# Tuning a nanobody against a DUF1797 protein

The target is a DUF1797 domain-containing protein from Domibacillus, or possibly one domain of it.

Target sequence: MSFDHIKEMLETLCYYKDVDIIHTFNKDEEPLLKVSCVKNTKTLQLAFIQNQTIEYYEDVEEAAFIIGEIIDQ

Starting nanobody, numbered sequentially along the chain: QVQLQESGGGLVQSGGSLRLSCAASRNISAILIVGWYRQAPGNQRELVASISSKGRTRYVDSVKGRFTISRDIAENTVYLQMNSLNPEDTAVYYCKGLELLGGPLFSYWGKGTQVTVSS

The predicted pose of the binder on its target:
């Protein structure tokens, strides 16, 4: 999945304020992280499934770069 | 735990150049992403540029064409070449490592190096 495709998907998460959208990124067909938008903000929440940690990013391009590198491992 | 040490900061005239170094205590090809961030007085720390373990790079718009992030795997060092500096680039520059340690996401920061650009 390209950086541009990830960026567009992330922008969609914060665009639709009246629905809760969660996107799950997989690696080797196993769920790796879930991404959503913090309600009424532009902040992206990255929830890492294996270690149950949560990271917050306000810059969509930074988040897209990180996600792209994680799934390409 | 990886330790990061920045160096290369200093005072430079507007239009000048500096190269910052971020030396890692271990193999940088195992660090998912190394990023350079900067913080001017009164501001939040902001991303400048990043480089991944596979060599992919990203820059913020304000530094594109002027700054270059690179790495030397043999020296375990990430560089930020800063050309055409202007007073707005004055800040403390930090490097940040982001690592997947068998599953957990882990980040760590250097202590920072001051860059001052005089007019």
């Amino acid at each position: 999945m390209s950086f541009d495709h990830i960026k567009e998907m992330l922008e969609t998460l914060c665009y639709y304020k009246d629905v809760d959208i969660i996107h799950t990124f997989n690696k080797d067909e196993e769920p790796l992280l879930k991404v959503s938008c913090v309600k009424n903000t532009k902040t992206l929440q990255l929830a890492f499934i294996q270690n149950q940690t949560i990271e917050y990013y306000e810059d969509v391009e930074e988040a897209a770069f990180i996600i792209g590198e994680i799934i390409d491992q | 735990q990886v330790q990061l040490q920045e160096s290369g900061g200093g005072l430079v005239q507007s239009g000048g150049s500096l190269r910052l170094s971020c030396a890692a205590s271990r193999n940088i090809s195992a660090i998912l992403i190394v990023g350079w961030y900067r913080q001017a007085p009164g501001n939040q720390r902001e991303l400048v540029a990043s480089i991944s373990s596979k060599g992919r790079t990203r820059y913020v718009d304000s530094v594109k064409g002027r700054f270059t992030i690179s790495r030397d795997i043999a020296e375990n060092t990430v560089y930020l070449q800063m050309n055409s500096l202007n007073p707005e680039d004055t800040a403390v520059y930090y490097c940040k490592g982001l690592e997947l340690l068998g599953g957990p996401l882990f980040s760590y920061w250097g202590k920072g190096t001051q860059v001052t650009v005089s007019s």

None of these binders has been made or tested, so every structure and binding effect here is a prediction.

## CDR2 and the far end of CDR3

Q: What is the predicted verdict on S50D in the nanobody?

A: Strongly detrimental. The binder's S50, in CDR2, rests against the target's F65, and with aspartate there the complex cannot be modelled reliably. A negative charge is probably costly beside an aromatic ring, on a helix already rich in acidic residues. The starting design remains the template, the best design so far, on which each trial builds.

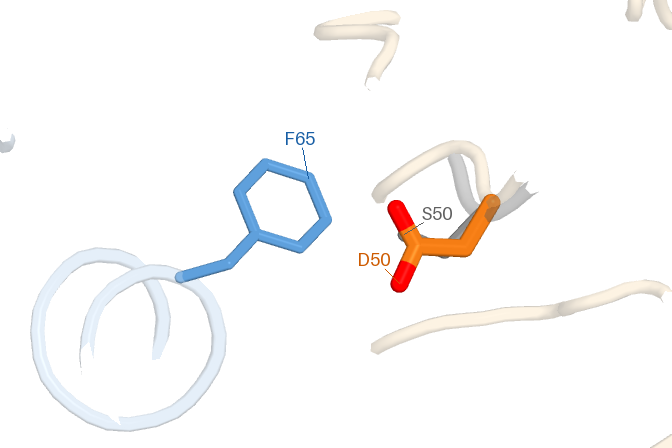
S50D beside the target's F65, with the old side chain in gray, the new one in orange and target residues in blue. In every panel, a dashed line is a polar contact in that particular model; a bond that most other predictions lack is treated as absent in the text.

Q: For G55D with F106Y, in which direction does predicted binding move?

A: Upward, and both substitutions enter the template. The binder's position 55, in CDR2, makes no lasting contact as glycine or aspartate. In CDR3, F106 has none either, whereas tyrosine just reaches the target's N51. Its hydroxyl could suit that polar loop residue, but so faint a contact hardly explains the gain, and neither substitution is tried alone.

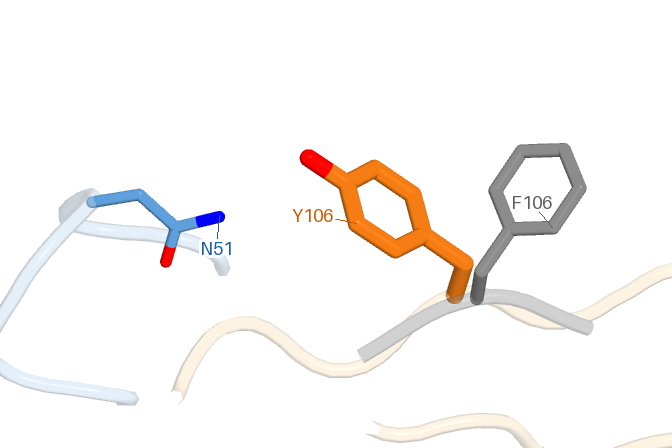
F106Y near the target's N51.

Q: Would T57V with R58Y make modelled binding worse or better?

A: Neither, so the template stands. In the binder's CDR2, position 57 only grazes the target's F65 as threonine or valine. R58 lies against the target's F3 and F65; tyrosine keeps those contacts and adds a hydrogen bond to E61. An extra hydrogen bond need not pay, perhaps because water already satisfies an exposed glutamate.

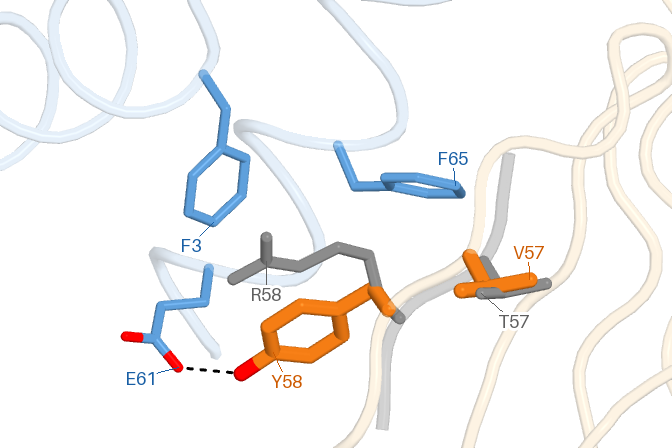
R58Y and T57V with the target's F3, E61 and F65.

## CDR3 and the long side chains of CDR2

Q: What verdict does the prediction give K96H with L100N?

A: Very detrimental. Both positions are in the binder's CDR3, where K96 brushes the target's Y57 and L100 brushes F48, I70 and Q73. The variant has no dependable placement on the target. Asparagine may suit that largely hydrophobic spot poorly, or the pair may reshape the loop; such light contacts cannot settle it.

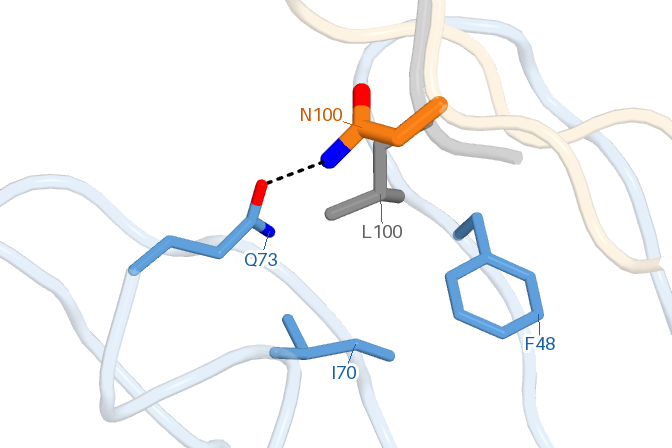
L100N with the target's F48, I70 and Q73.

Q: Which way does R56M send computed binding?

A: Sharply downward. The binder's R56 lies along the target's F65 and forms salt bridges with E69 and D72. Methionine keeps the F65 contact but cannot pair with the acids, and the binder's K54 loses its bridge to D72 too. New links from the binder's K96 and S107 to the target's E55 do not compensate. Because this substitution stands alone, it is good evidence that the positive charge matters here.

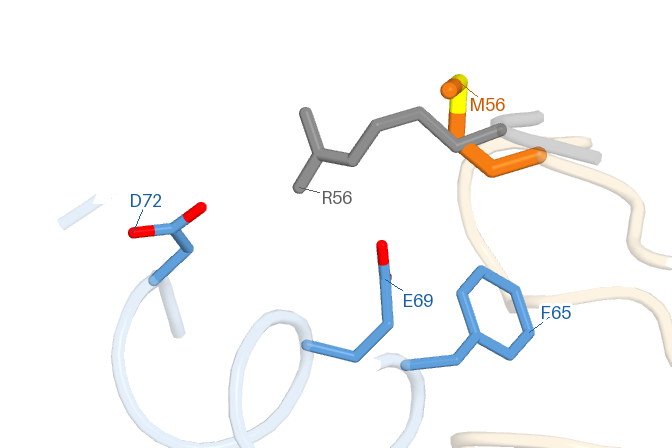
R56M with the target's F65, E69 and D72.

Q: Is the binder expected to be worse or better with L98S and L105E?

A: Much worse. In the binder's CDR3, L98 covers the target's helical I66, and L105 lies against F48 and E55 on its strands. With both replaced, no convincing complex emerges. Serine offers little hydrophobic surface, and glutamate would bring a like charge toward the target's E55. Either could be responsible.

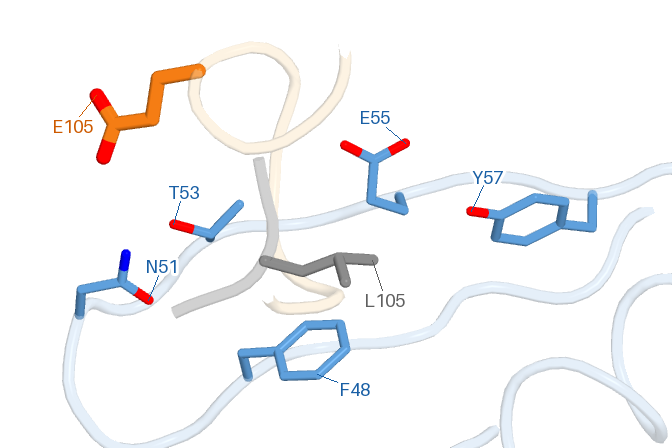
L105E, laid onto the template's pose, with the target's F48, N51, T53, E55 and Y57.

Q: And the computed verdict on L32F with K54R?

A: Heavily detrimental. The binder's L32, in CDR1, contacts the target's E69, I70 and Q73; phenylalanine lets go of Q73. K54 forms a salt bridge with the target's D72 and a hydrogen bond to its backbone. Arginine keeps these and adds a bridge to E69, against which the binder's R56 now also settles. The contacts do not explain so large a loss, though the bulkier residues may fit the end of the helix less well.

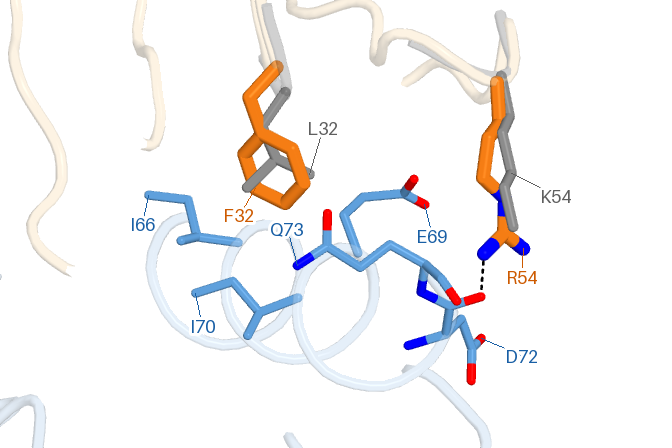
L32F and K54R with the target's I66, E69, I70, D72 and Q73.

## CDR1, CDR2 and the CDR3 glycines

Q: For L32M with R58H, does predicted binding rise or fall?

A: It stays about level, and the template is unchanged. Methionine at the binder's position 32 preserves leucine's contacts with the target's E69, I70 and Q73, so a flexible hydrophobic chain seems acceptable. Histidine at 58 acts like the earlier tyrosine, keeping the target's F3 and F65 and hydrogen bonding to E61. The binder's P104 also gains contact with the target's T53.

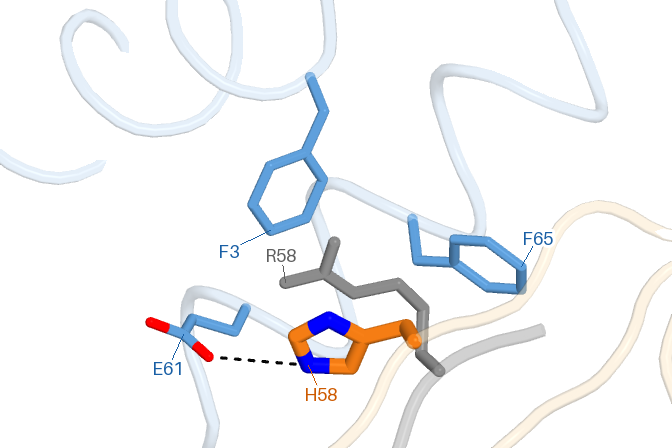
R58H with the target's F3, E61 and F65.

Q: Would S52D with G102A leave modelled binding worse or better?

A: Far worse. The binder's S52, in CDR2, hydrogen bonds to the target's E69, while G102 in CDR3 skims Q50. The variant's position on the target becomes uncertain. Aspartate would replace a hydrogen bond donor with a charge that repels E69, a plausible cause, although alanine might also restrict the loop.

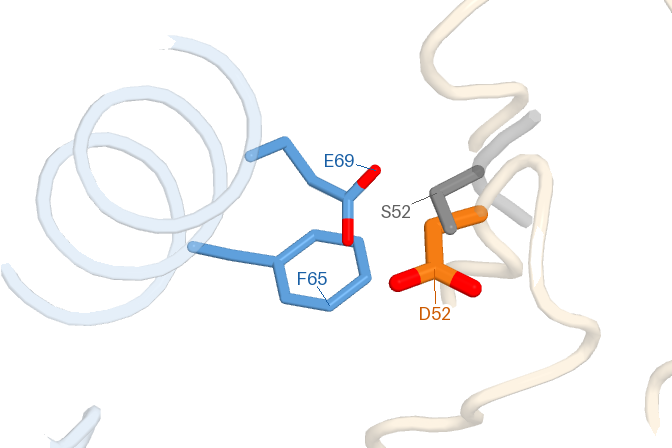
S52D with the target's F65 and E69.

Q: What is the modelled verdict on S53P with G103N?

A: Severely detrimental. The binder's S53 lightly meets the target's Q73, and its G103 lightly meets the target's L32, F48 and Q50. No trustworthy binding arrangement is found for the variant. With so little contact to lose, shape is a likelier cause: proline constrains the CDR2 backbone, and asparagine needs room in CDR3 that glycine does not.

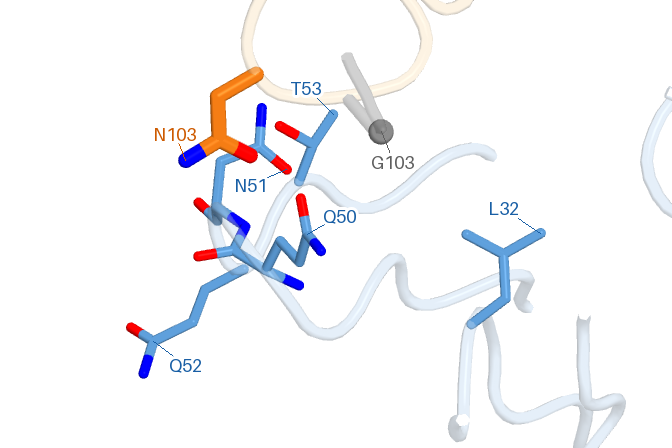
G103N, overlaid on the template's pose, with the target's L32, Q50, N51, Q52 and T53.

Q: In which direction do I33S and L105H take expected binding?

A: Steeply downward. The binder's I33, in CDR1, sits across the target's F65, I66 and E69, and its L105 meets F48 and E55. Again the complex cannot be placed with confidence. Both substitutions put a more polar residue against hydrophobic surface, which is probably unfavorable, but their effects cannot be separated.

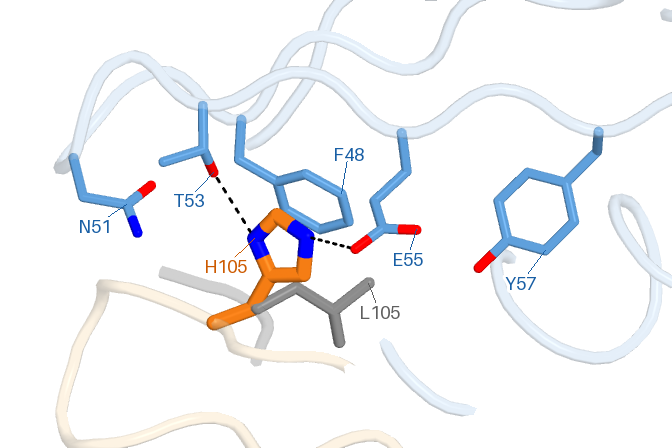
L105H with the target's F48, N51, T53, E55 and Y57.

Q: Would A30S make the binder worse or better in the model?

A: Neither, and alanine stays. This CDR1 position of the binder makes no consistent contact with the target in either form, so the added hydroxyl presumably has little to gain or disturb.

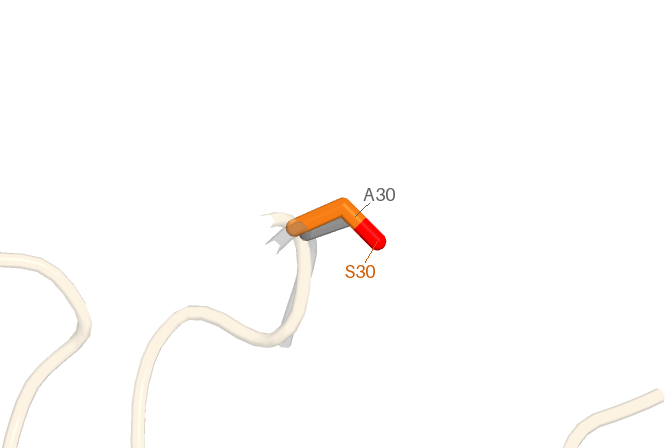
A30S, with no target residue close enough to be drawn.

## Around the target's F65 and N51

Q: What is the verdict on R58L, as predicted?

A: Beneficial, and L58 joins the template. Arginine at this binder position contacts the target's F3 and F65; leucine gives up F3 and lies against E61 and F65. The binder's S52 also comes into contact with F65. Arginine's salt bridge to E61, present in the starting design, is already absent from the template it is compared in, so a compact hydrophobic residue may fit around F65 better at little cost.

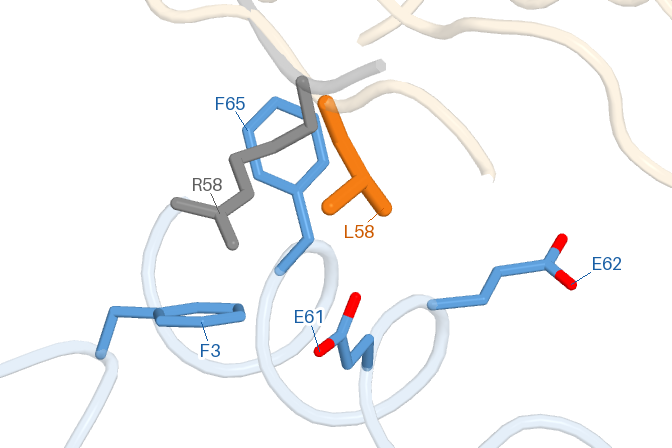
R58L with the target's F3, E61, E62 and F65.

Q: For I33M with K96I, which way does computed binding go?

A: A long way down. Methionine at the binder's position 33 still contacts the target's F65, I66 and E69, and isoleucine at 96 loses only lysine's faint touch on the target's Y57. These contacts do not account for the drop. Methionine may fit less snugly, or K96 may help hold CDR3 in shape, since both variants that replace it fare badly.

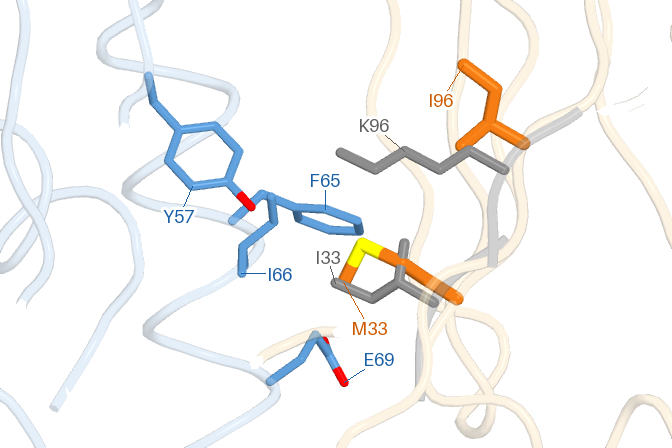
I33M and K96I with the target's Y57, F65, I66 and E69.

Q: Are L58H and P104A together predicted to make binding worse or better?

A: Neither, so the template holds. Histidine at the binder's position 58 keeps the target's E61 and F65 and regains F3. Alanine at 104 meets the target's N51 as proline does. Histidine has now roughly matched both arginine and leucine, each time with a different partner substitution, so any preference for leucine over it is uncertain.

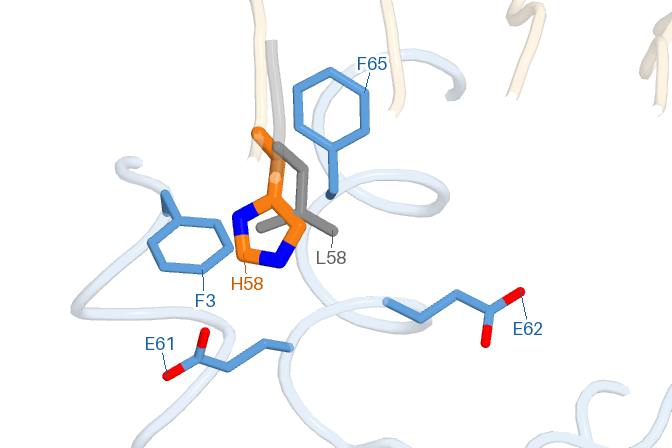
L58H with the target's F3, E61, E62 and F65.

Q: What verdict is computed for I33V with L58F?

A: Detrimental. Valine, a carbon shorter than the binder's I33, no longer reaches the target's I66. Phenylalanine at 58 adds the target's F3 to E61 and F65, while the binder's S52 loses contact with F65. Since other rings at 58 appear in neutral trials, the gap at I66 is a reasonable suspect, though it is not isolated.

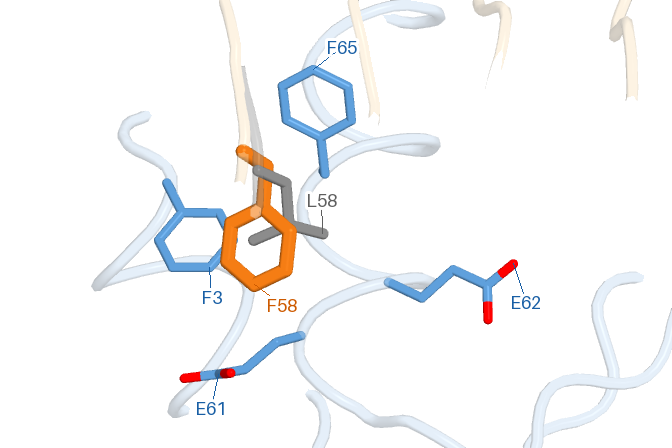
L58F with the target's F3, E61, E62 and F65.

Q: Where do Y59A and P104G move modelled binding?

A: Upward, and both are carried into the template. In the binder's CDR2, Y59 only grazes the target's E61, and alanine loses that touch. In CDR3, glycine trades proline's firm contact with the target's N51 for light ones with F48, N51 and T53, and the binder's Y106 now hydrogen bonds to N51. A freer backbone may let the tyrosine settle, but the credit belongs to the pair.

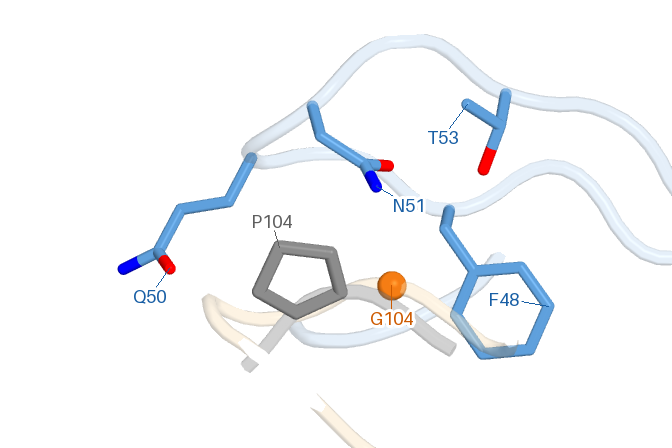
P104G with the target's F48, Q50, N51 and T53.

Q: Would I33L with G104Q make expected binding worse or better?

A: Worse. Leucine at the binder's position 33 keeps the target's F65 and I66 but loses E69, and the binder's S52 slips off F65. Glutamine at 104 lies against the target's N51 and T53. The binder's G102 backbone gains a hydrogen bond to N51, while Y106 loses its own. Either altered fit could explain the decline, and the template keeps I33 and G104.

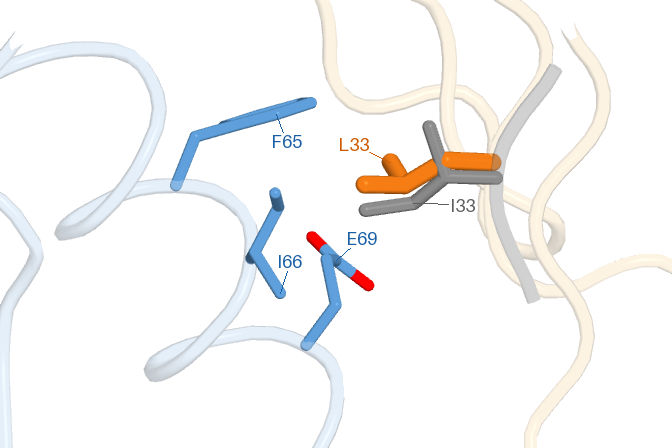
I33L with the target's F65, I66 and E69.

## The whole interface

The best design carries G55D, R58L, Y59A, P104G and F106Y. It is predicted to bind far better than the starting nanobody, with a confidently modelled interface.

Final sequence: QVQLQESGGGLVQSGGSLRLSCAASRNISAILIVGWYRQAPGNQRELVASISSKDRTLAVDSVKGRFTISRDIAENTVYLQMNSLNPEDTAVYYCKGLELLGGGLYSYWGKGTQVTVSS

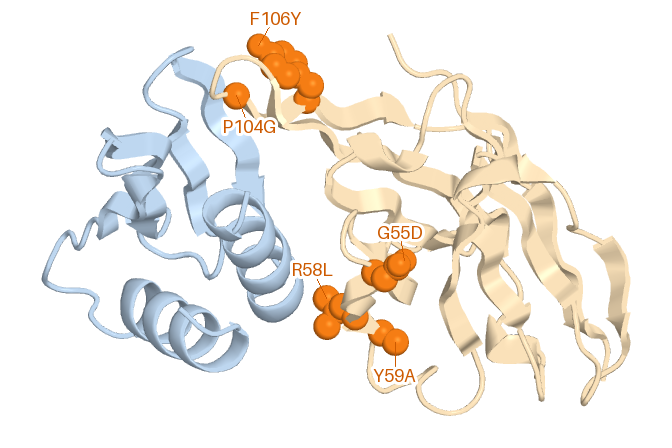
The final complex, with the target in pale blue, the binder in pale orange and the side chains that differ from the start as orange spheres.

The predictions favor hydrophobic cover for the target's F65, I66 and I70, supplied by the binder's I33, L58, L98 and L100, with L105 against the target's F48 and L32 near the helix end. Isoleucine looks safest at 33: every replacement loses ground, though always alongside another substitution. Position 58 is more tolerant, with leucine favored over arginine.

For the target's acidic E69 and D72, the predictions favor positive charges and hydrogen bond donors: the binder's R56 most clearly, along with K54 and S52. The framework residues Y37 and L47 meet the target's E62 but are never varied. Near the target's N51, the favored CDR3 has glycines at 102 to 104 and a tyrosine at 106 to make a hydrogen bond.

The predictions argue against aspartate at binder position 50 and against removing the charge at 56. Less directly, from paired substitutions, they discourage acids at 52 or 105, polar replacements for the hydrophobic contact residues, proline at 53, the loss of K96, and the bulkier combination of F32 with R54.